The starting design is a 65-residue minibinder with two helices, modelled against a bacterial protein of the YdeI/OmpD-associated family. All structures and binding effects described here come from computation, and none from experiment.

Target sequence: MTIKYFKTQQAFRTWLEKNHDKKTEIWIGFYKKDSGKTGITPAQAIDEALCFGWIDGVRQAIDELSYTNRYTPRTKKSKWSKINTENVERLIKLGYMTESGLKAIEEAKADGRWDMAYDSPKNAKAPEDFLKALKKKKRAAEFFKTLNKQNIFAIVYRLQNSKKAETRERWINKIIQMLENGEKFH

Starting binder: MTEEKQEIMEELFKIFHALSEEIEKLEDKIEASKGSKLEKIYKERLEKVDELIDEVIREFVKVMQ

Both helices lie against the target. On the first, binder F13, F16 and H17 gather around target Y157, while E27 and D28 reach target T167 and K164. On the second, binder D50 and D54 face target R158, R170 and K174, and residues 57 to 65 cover a patch that includes target Q150, F185 and H186. Each candidate is an edited copy of the reference, the best design so far, and is compared with it. Edits always name binder residues.

What does E3D do, near the start of the first helix?

Prediction: The edit is neutral, and the starting design remains the reference. The acidic side chain becomes shorter, but neither version has a lasting contact with the target.

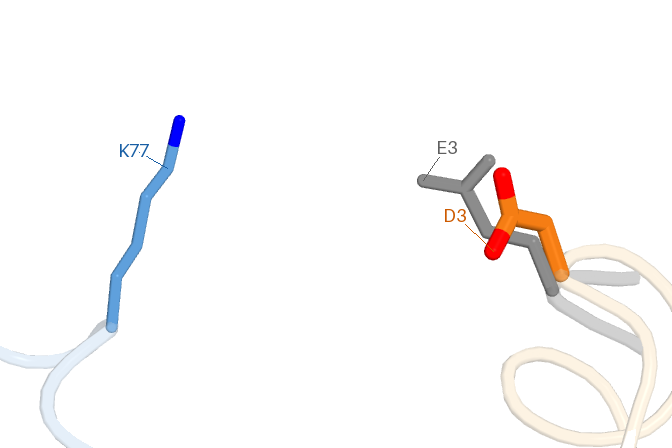
E3D is shown with target K77, with the old side chain in gray, the new one in orange and the target in blue. Here and below, any dashes link polar atoms that lie close in one sampled model; the text follows the consensus of the predictions, so the two can differ.

How does F16T fare, further along that helix?

Prediction: It is tolerated, with no change of reference. The phenylalanine rests against target Y157, and threonine keeps that contact while adding a hydrogen bond. The position apparently does not need an aromatic ring.

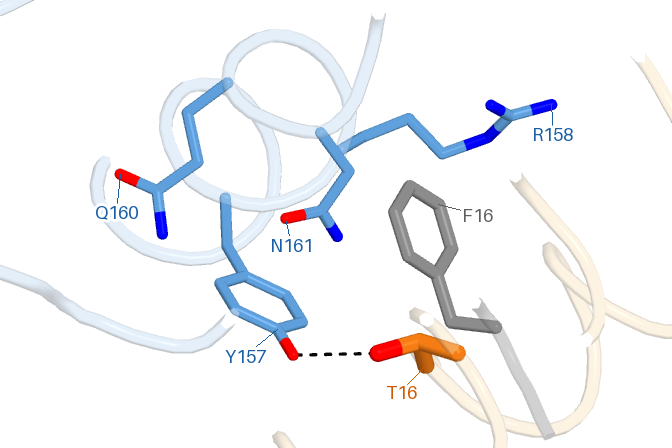
F16T is shown with target Y157, R158, Q160 and N161.

What happens with E27L+I57L+F60L, spread over both helices?

Prediction: The combination is deleterious and is dropped. Binder L27 touches target E166, T167 and R170 but cannot make the glutamate's hydrogen bond to T167. L57 trades target A154 and F185 for Y157, and L60 loses the phenylalanine's hold on Y157. Any of these changes could contribute.

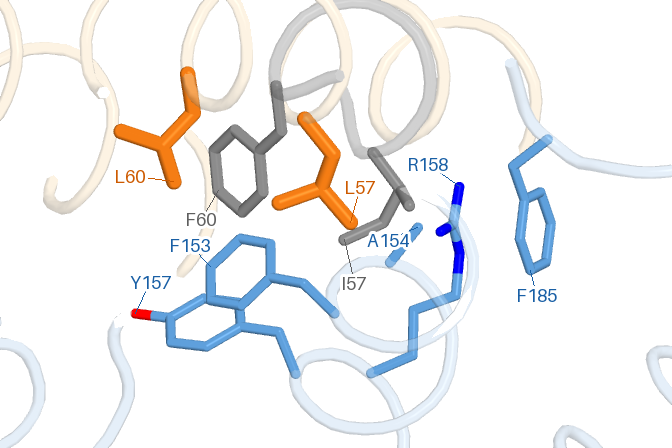
I57L and F60L are shown with target F153, A154, Y157, R158 and F185.

Does K14Y, in the first helix, make a difference?

Prediction: Its effect is neutral, so the reference stands. The lysine lies against target D111, whereas tyrosine finds no stable partner. Binder F13 also loses target G112 and M116, which suggests that this edge of the site matters little.

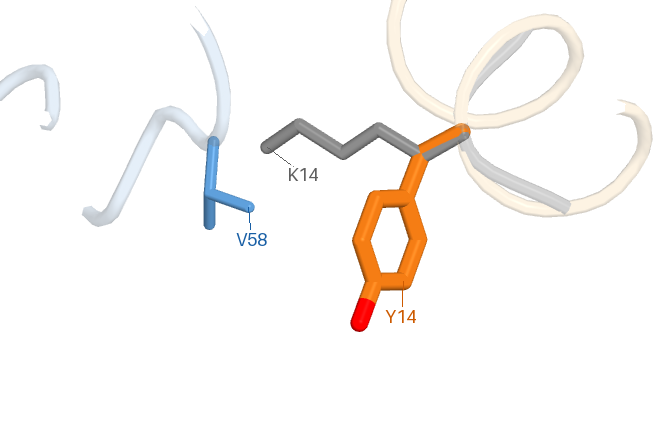
K14Y is shown with target V58, the old binder overlaid on the new pose.

What comes of F60Y, late in the second helix?

Prediction: The effect is negative, and F60 stays. With its added hydroxyl, the ring leaves target Y157 for F153. Binder E11 and F13 also pick up target R59 and W80 respectively, so the more polar ring may favor a different seating of the binder.

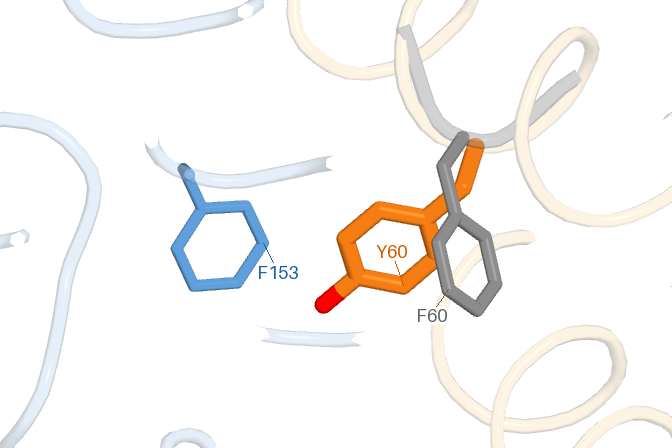
F60Y is shown with target F153, the old binder overlaid on the new pose.

How does F13V+K14R+R58I compare?

Prediction: This candidate is damaging and is set aside. Binder F13 spans target G112, M116, F153 and Y157, of which the smaller valine reaches only M116. R14 lets go of target D111. I58 only grazes target F185 and cannot make the arginine's hydrogen bond to its backbone. The losses at 13 and 58 are plausible causes, but they are not separated here.

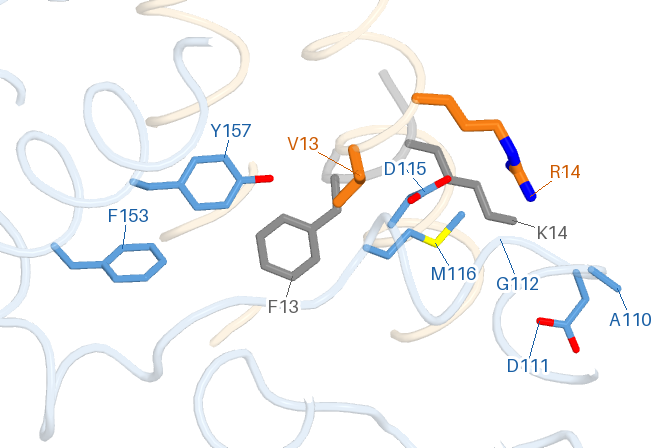
F13V and K14R are shown with target residues including D111, G112, M116, F153 and Y157.

What does R58M do on its own?

Prediction: It is strongly deleterious and is discarded. Binder R58 lies along target F185 and hydrogen-bonds to its backbone. Methionine keeps a long side chain but lacks the charge and hydrogen-bond donors, which may be important here. The candidate has no reliable modelled pose, so its contacts cannot confirm this.

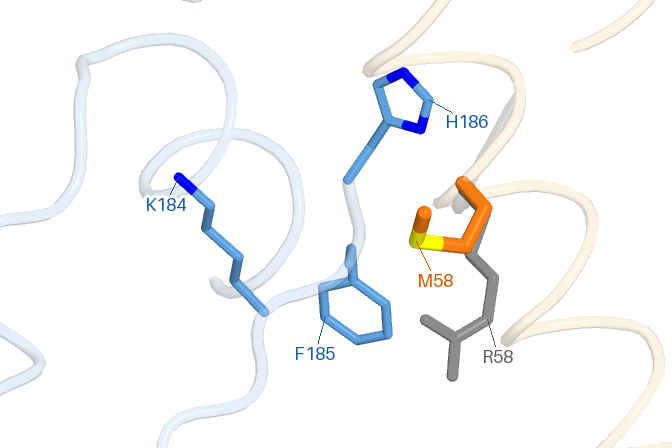
R58M is shown with target K184, F185 and H186, the variant overlaid on the earlier design's pose.

What is the effect of F16D?

Prediction: The edit is beneficial, and this candidate becomes the reference. Where phenylalanine only touches target Y157, aspartate keeps that contact, hydrogen-bonds to Y157 and N161, and forms a salt bridge with target R158. Binder D54 gives up its own bridge to R158, while D50 and I53 settle against target W171. Since threonine also bonded to Y157 without a gain, the negative charge and the reach to N161 probably make the difference.

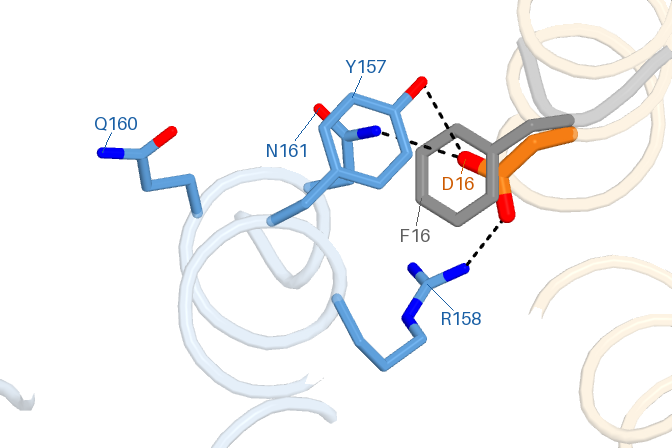
F16D is shown with target Y157, R158, Q160 and N161.

What happens with M1F+D16T+D50V?

Prediction: The effect is strongly negative, and the F16D design remains the reference. Position 1 has no lasting target contact either way. Binder T16 keeps target Y157 but loses N161 and R158. V50 still touches target W171 and K174 but forfeits the salt bridges to R170 and K174. Removing acids from beside this basic surface is the likely cost, though each edit's share is unknown.

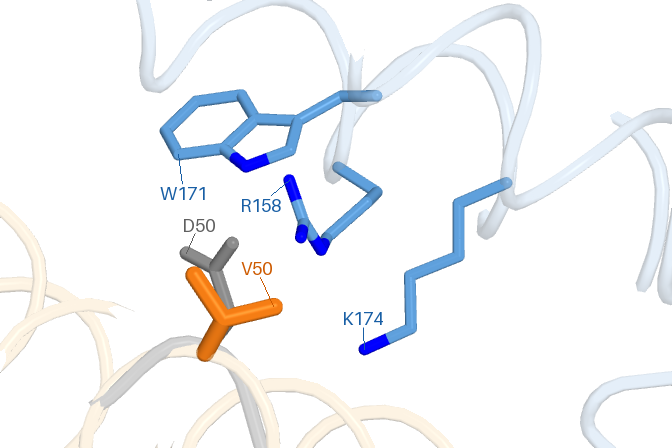
D50V is shown with target R158, W171 and K174, the old binder overlaid on the new pose.

How does I57L fare alone, in the second helix?

Prediction: It is advantageous and is carried forward. Leucine keeps isoleucine's contacts with target R158 and F185 and gives up Y157. Binder V61 now reaches target F185, while R58 loses a hydrogen bond it had been making to the backbone of target K184. The contacts do not clearly explain the gain, but leucine's different branching and greater preference for helices may help. The earlier combination containing I57L was evidently a poor guide to this edit.

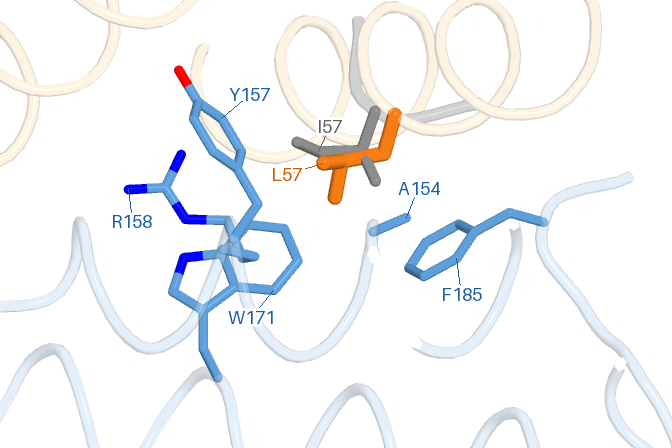
I57L is shown with target A154, Y157, R158, W171 and F185.

What comes of F13Y+D54M+K62R?

Prediction: The effect is positive, and all three edits enter the reference. Binder Y13 keeps the phenylalanine's contact with target Y157 and adds K79 and Y118. D54 had only brushed target W171 and F185, whereas methionine nestles against both, a sensible match of a nonpolar chain to aromatic rings. R62 touches target H186 as lysine did, and binder E47 gains a salt bridge to target K174. No single edit can be given the credit.

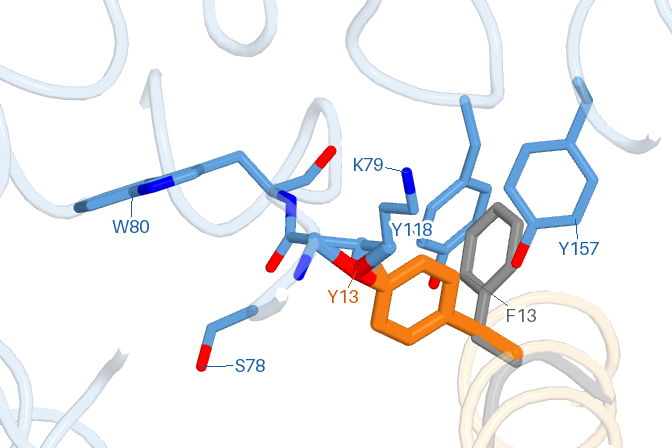
F13Y is shown with target S78, K79, W80, Y118 and Y157, the old binder overlaid on the new pose.

Does Q6K, early in the first helix, change the picture?

Prediction: It is neutral and is not kept. Lysine reaches target I83, where glutamine had no regular partner, but binder Y13 loses target K79. An extra contact at the rim need not improve a design.

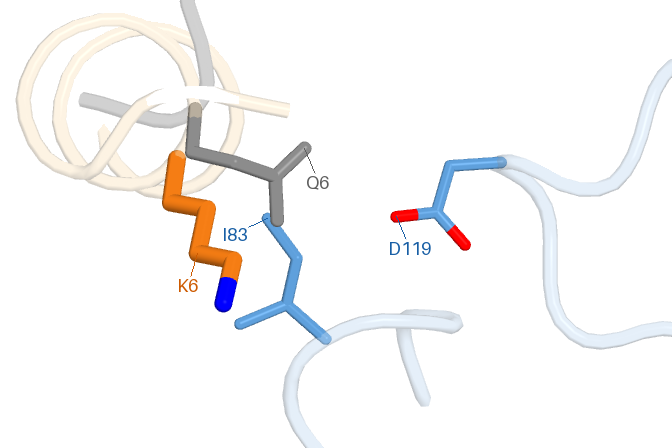
Q6K is shown with target I83 and D119.

What about E10D, a turn further along?

Prediction: The edit is tolerated, leaving the reference as it is. Neither acid engages the target consistently, so its length seems unimportant.

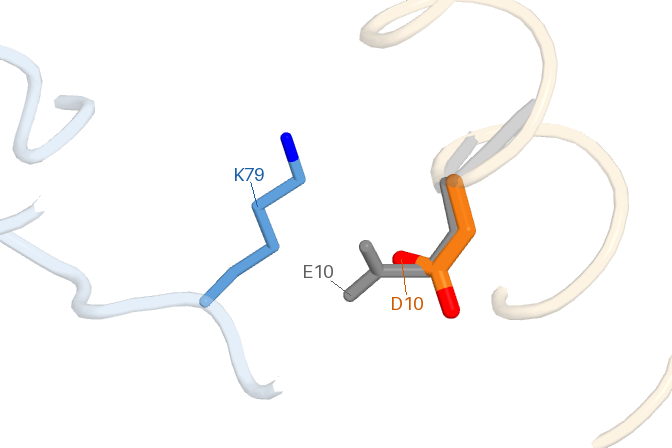
E10D is shown with target K79, the old binder overlaid on the new pose.

How does E10P+S20D+Q65S compare?

Prediction: The set is neutral and is not adopted. Binder P10 just skims target I83. D20 turns serine's hydrogen bond with target R158 into a salt bridge. The short S65 loses glutamine's hydrogen bonds to target N148 and H186 and most of its contact with Q150. These changes may offset each other, or each may be small.

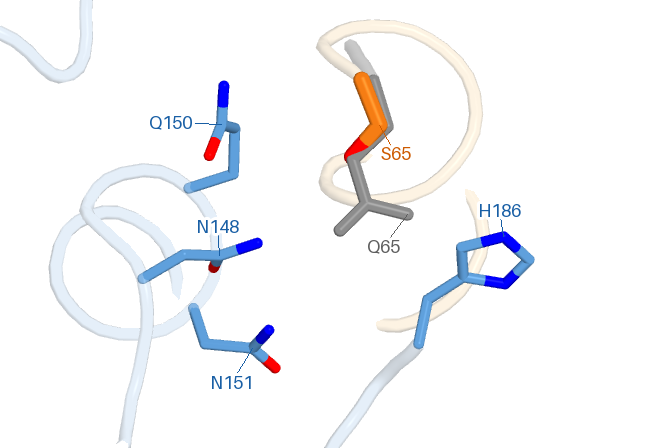
Q65S is shown with target N148, Q150, N151 and H186.

What does Q6K+E10P+S20D do?

Prediction: This too is neutral, and the reference holds. Binder K6 has no lasting partner this time, P10 brushes target D111, and D20 again pairs with target R158. Y13 exchanges target K79 for G112, D115 and M116. Proline usually disturbs a helix, so its tolerance suggests that the interface depends little on this early stretch.

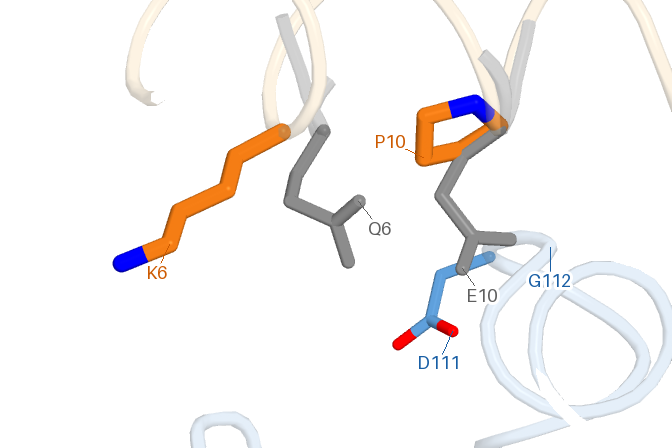
E10P and Q6K are shown with target D111 and G112, the old binder overlaid on the new pose.

What is the effect of L57M?

Prediction: It is tolerated, and leucine stays. Methionine keeps target R158 and F185 and extends to W171, while binder S20 loses its hydrogen bond to R158. Either nonpolar side chain appears to fill the space adequately.

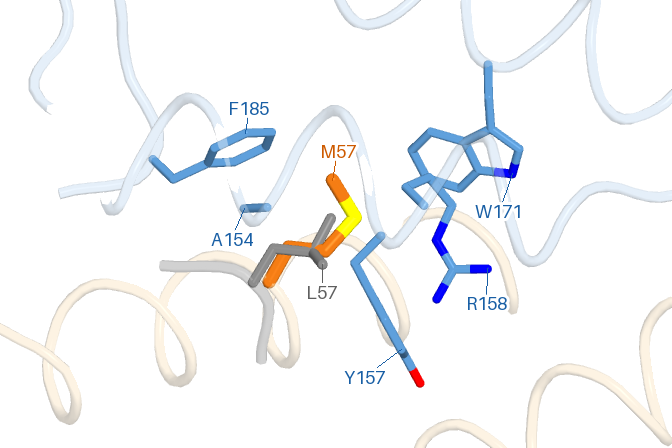
L57M is shown with target A154, Y157, R158, W171 and F185.

What happens with S20D+E21A+E24V, all in the first helix?

Prediction: The effect is neutral, so none is retained. Binder D20 again bridges to target R158. Position 21 stays clear of the target, and V24 loses only the glutamate's faint contact with target K164. No candidate with S20D has gained, perhaps because binder D16 already supplies R158 with a countercharge.

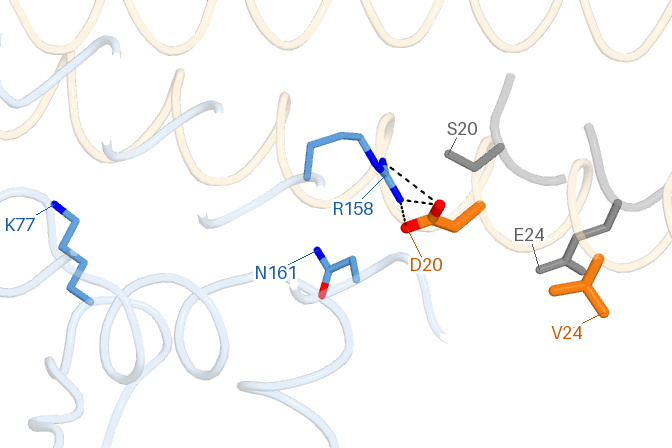
S20D and E24V are shown with target K77, R158 and N161.

How does F60M fare?

Prediction: It is tolerated, with the reference unchanged. Methionine lies against target Y157 just as phenylalanine does. The tyrosine and leucine tried here both lost that contact, in candidates that fared worse, so staying on Y157 may matter more than having a ring.

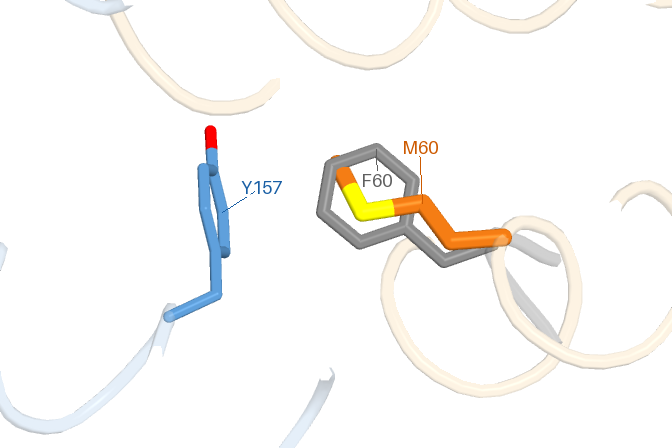
F60M is shown with target Y157.

The best design overall carries F13Y+F16D+D54M+I57L+K62R. It is predicted to be far better than the start, and its interface is modelled with confidence.

Final binder: MTEEKQEIMEELYKIDHALSEEIEKLEDKIEASKGSKLEKIYKERLEKVDELIMEVLREFVRVMQ

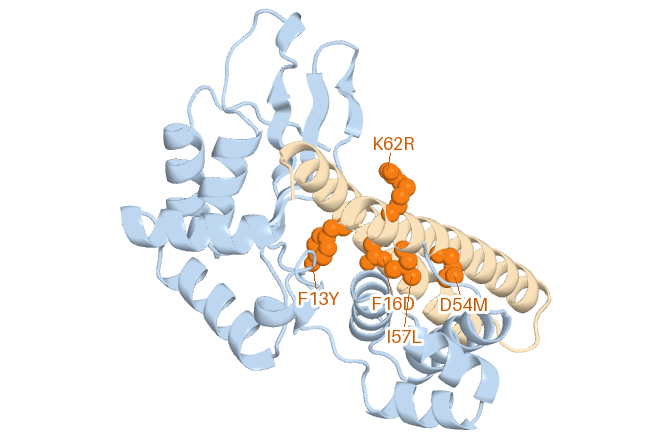
The whole final complex is shown with the target in pale blue, the binder in pale orange and the side chains that differ from the start as orange spheres.

For this target, the predictions favor acids facing the basic residues and nonpolar side chains covering the aromatic ones. The clearest polar preference is aspartate at binder 16, which engages target Y157, R158 and N161. Binder E47 and D50 complement target R170 and K174, while E27 bonds to target T167 and R170, and D28 pairs with target K164.

The nonpolar part of the modelled interface uses binder I53, M54, L57 and V61 across target R158, W171 and F185. Leucine or methionine suits 57, and phenylalanine or methionine suits 60, against target Y157. An aromatic residue at 13 and arginine at 58, beside target F185, appear worth keeping. The merits of Y13, M54 and R62 are supported only as a group.

The predictions argue against methionine at 58 and tyrosine at 60. Less directly, since these came in combinations, they also caution against shrinking 13 or replacing the acids at 16, 27 and 50. The edits tried at 3, 6, 10, 20, 21 and 24 offer little expected gain.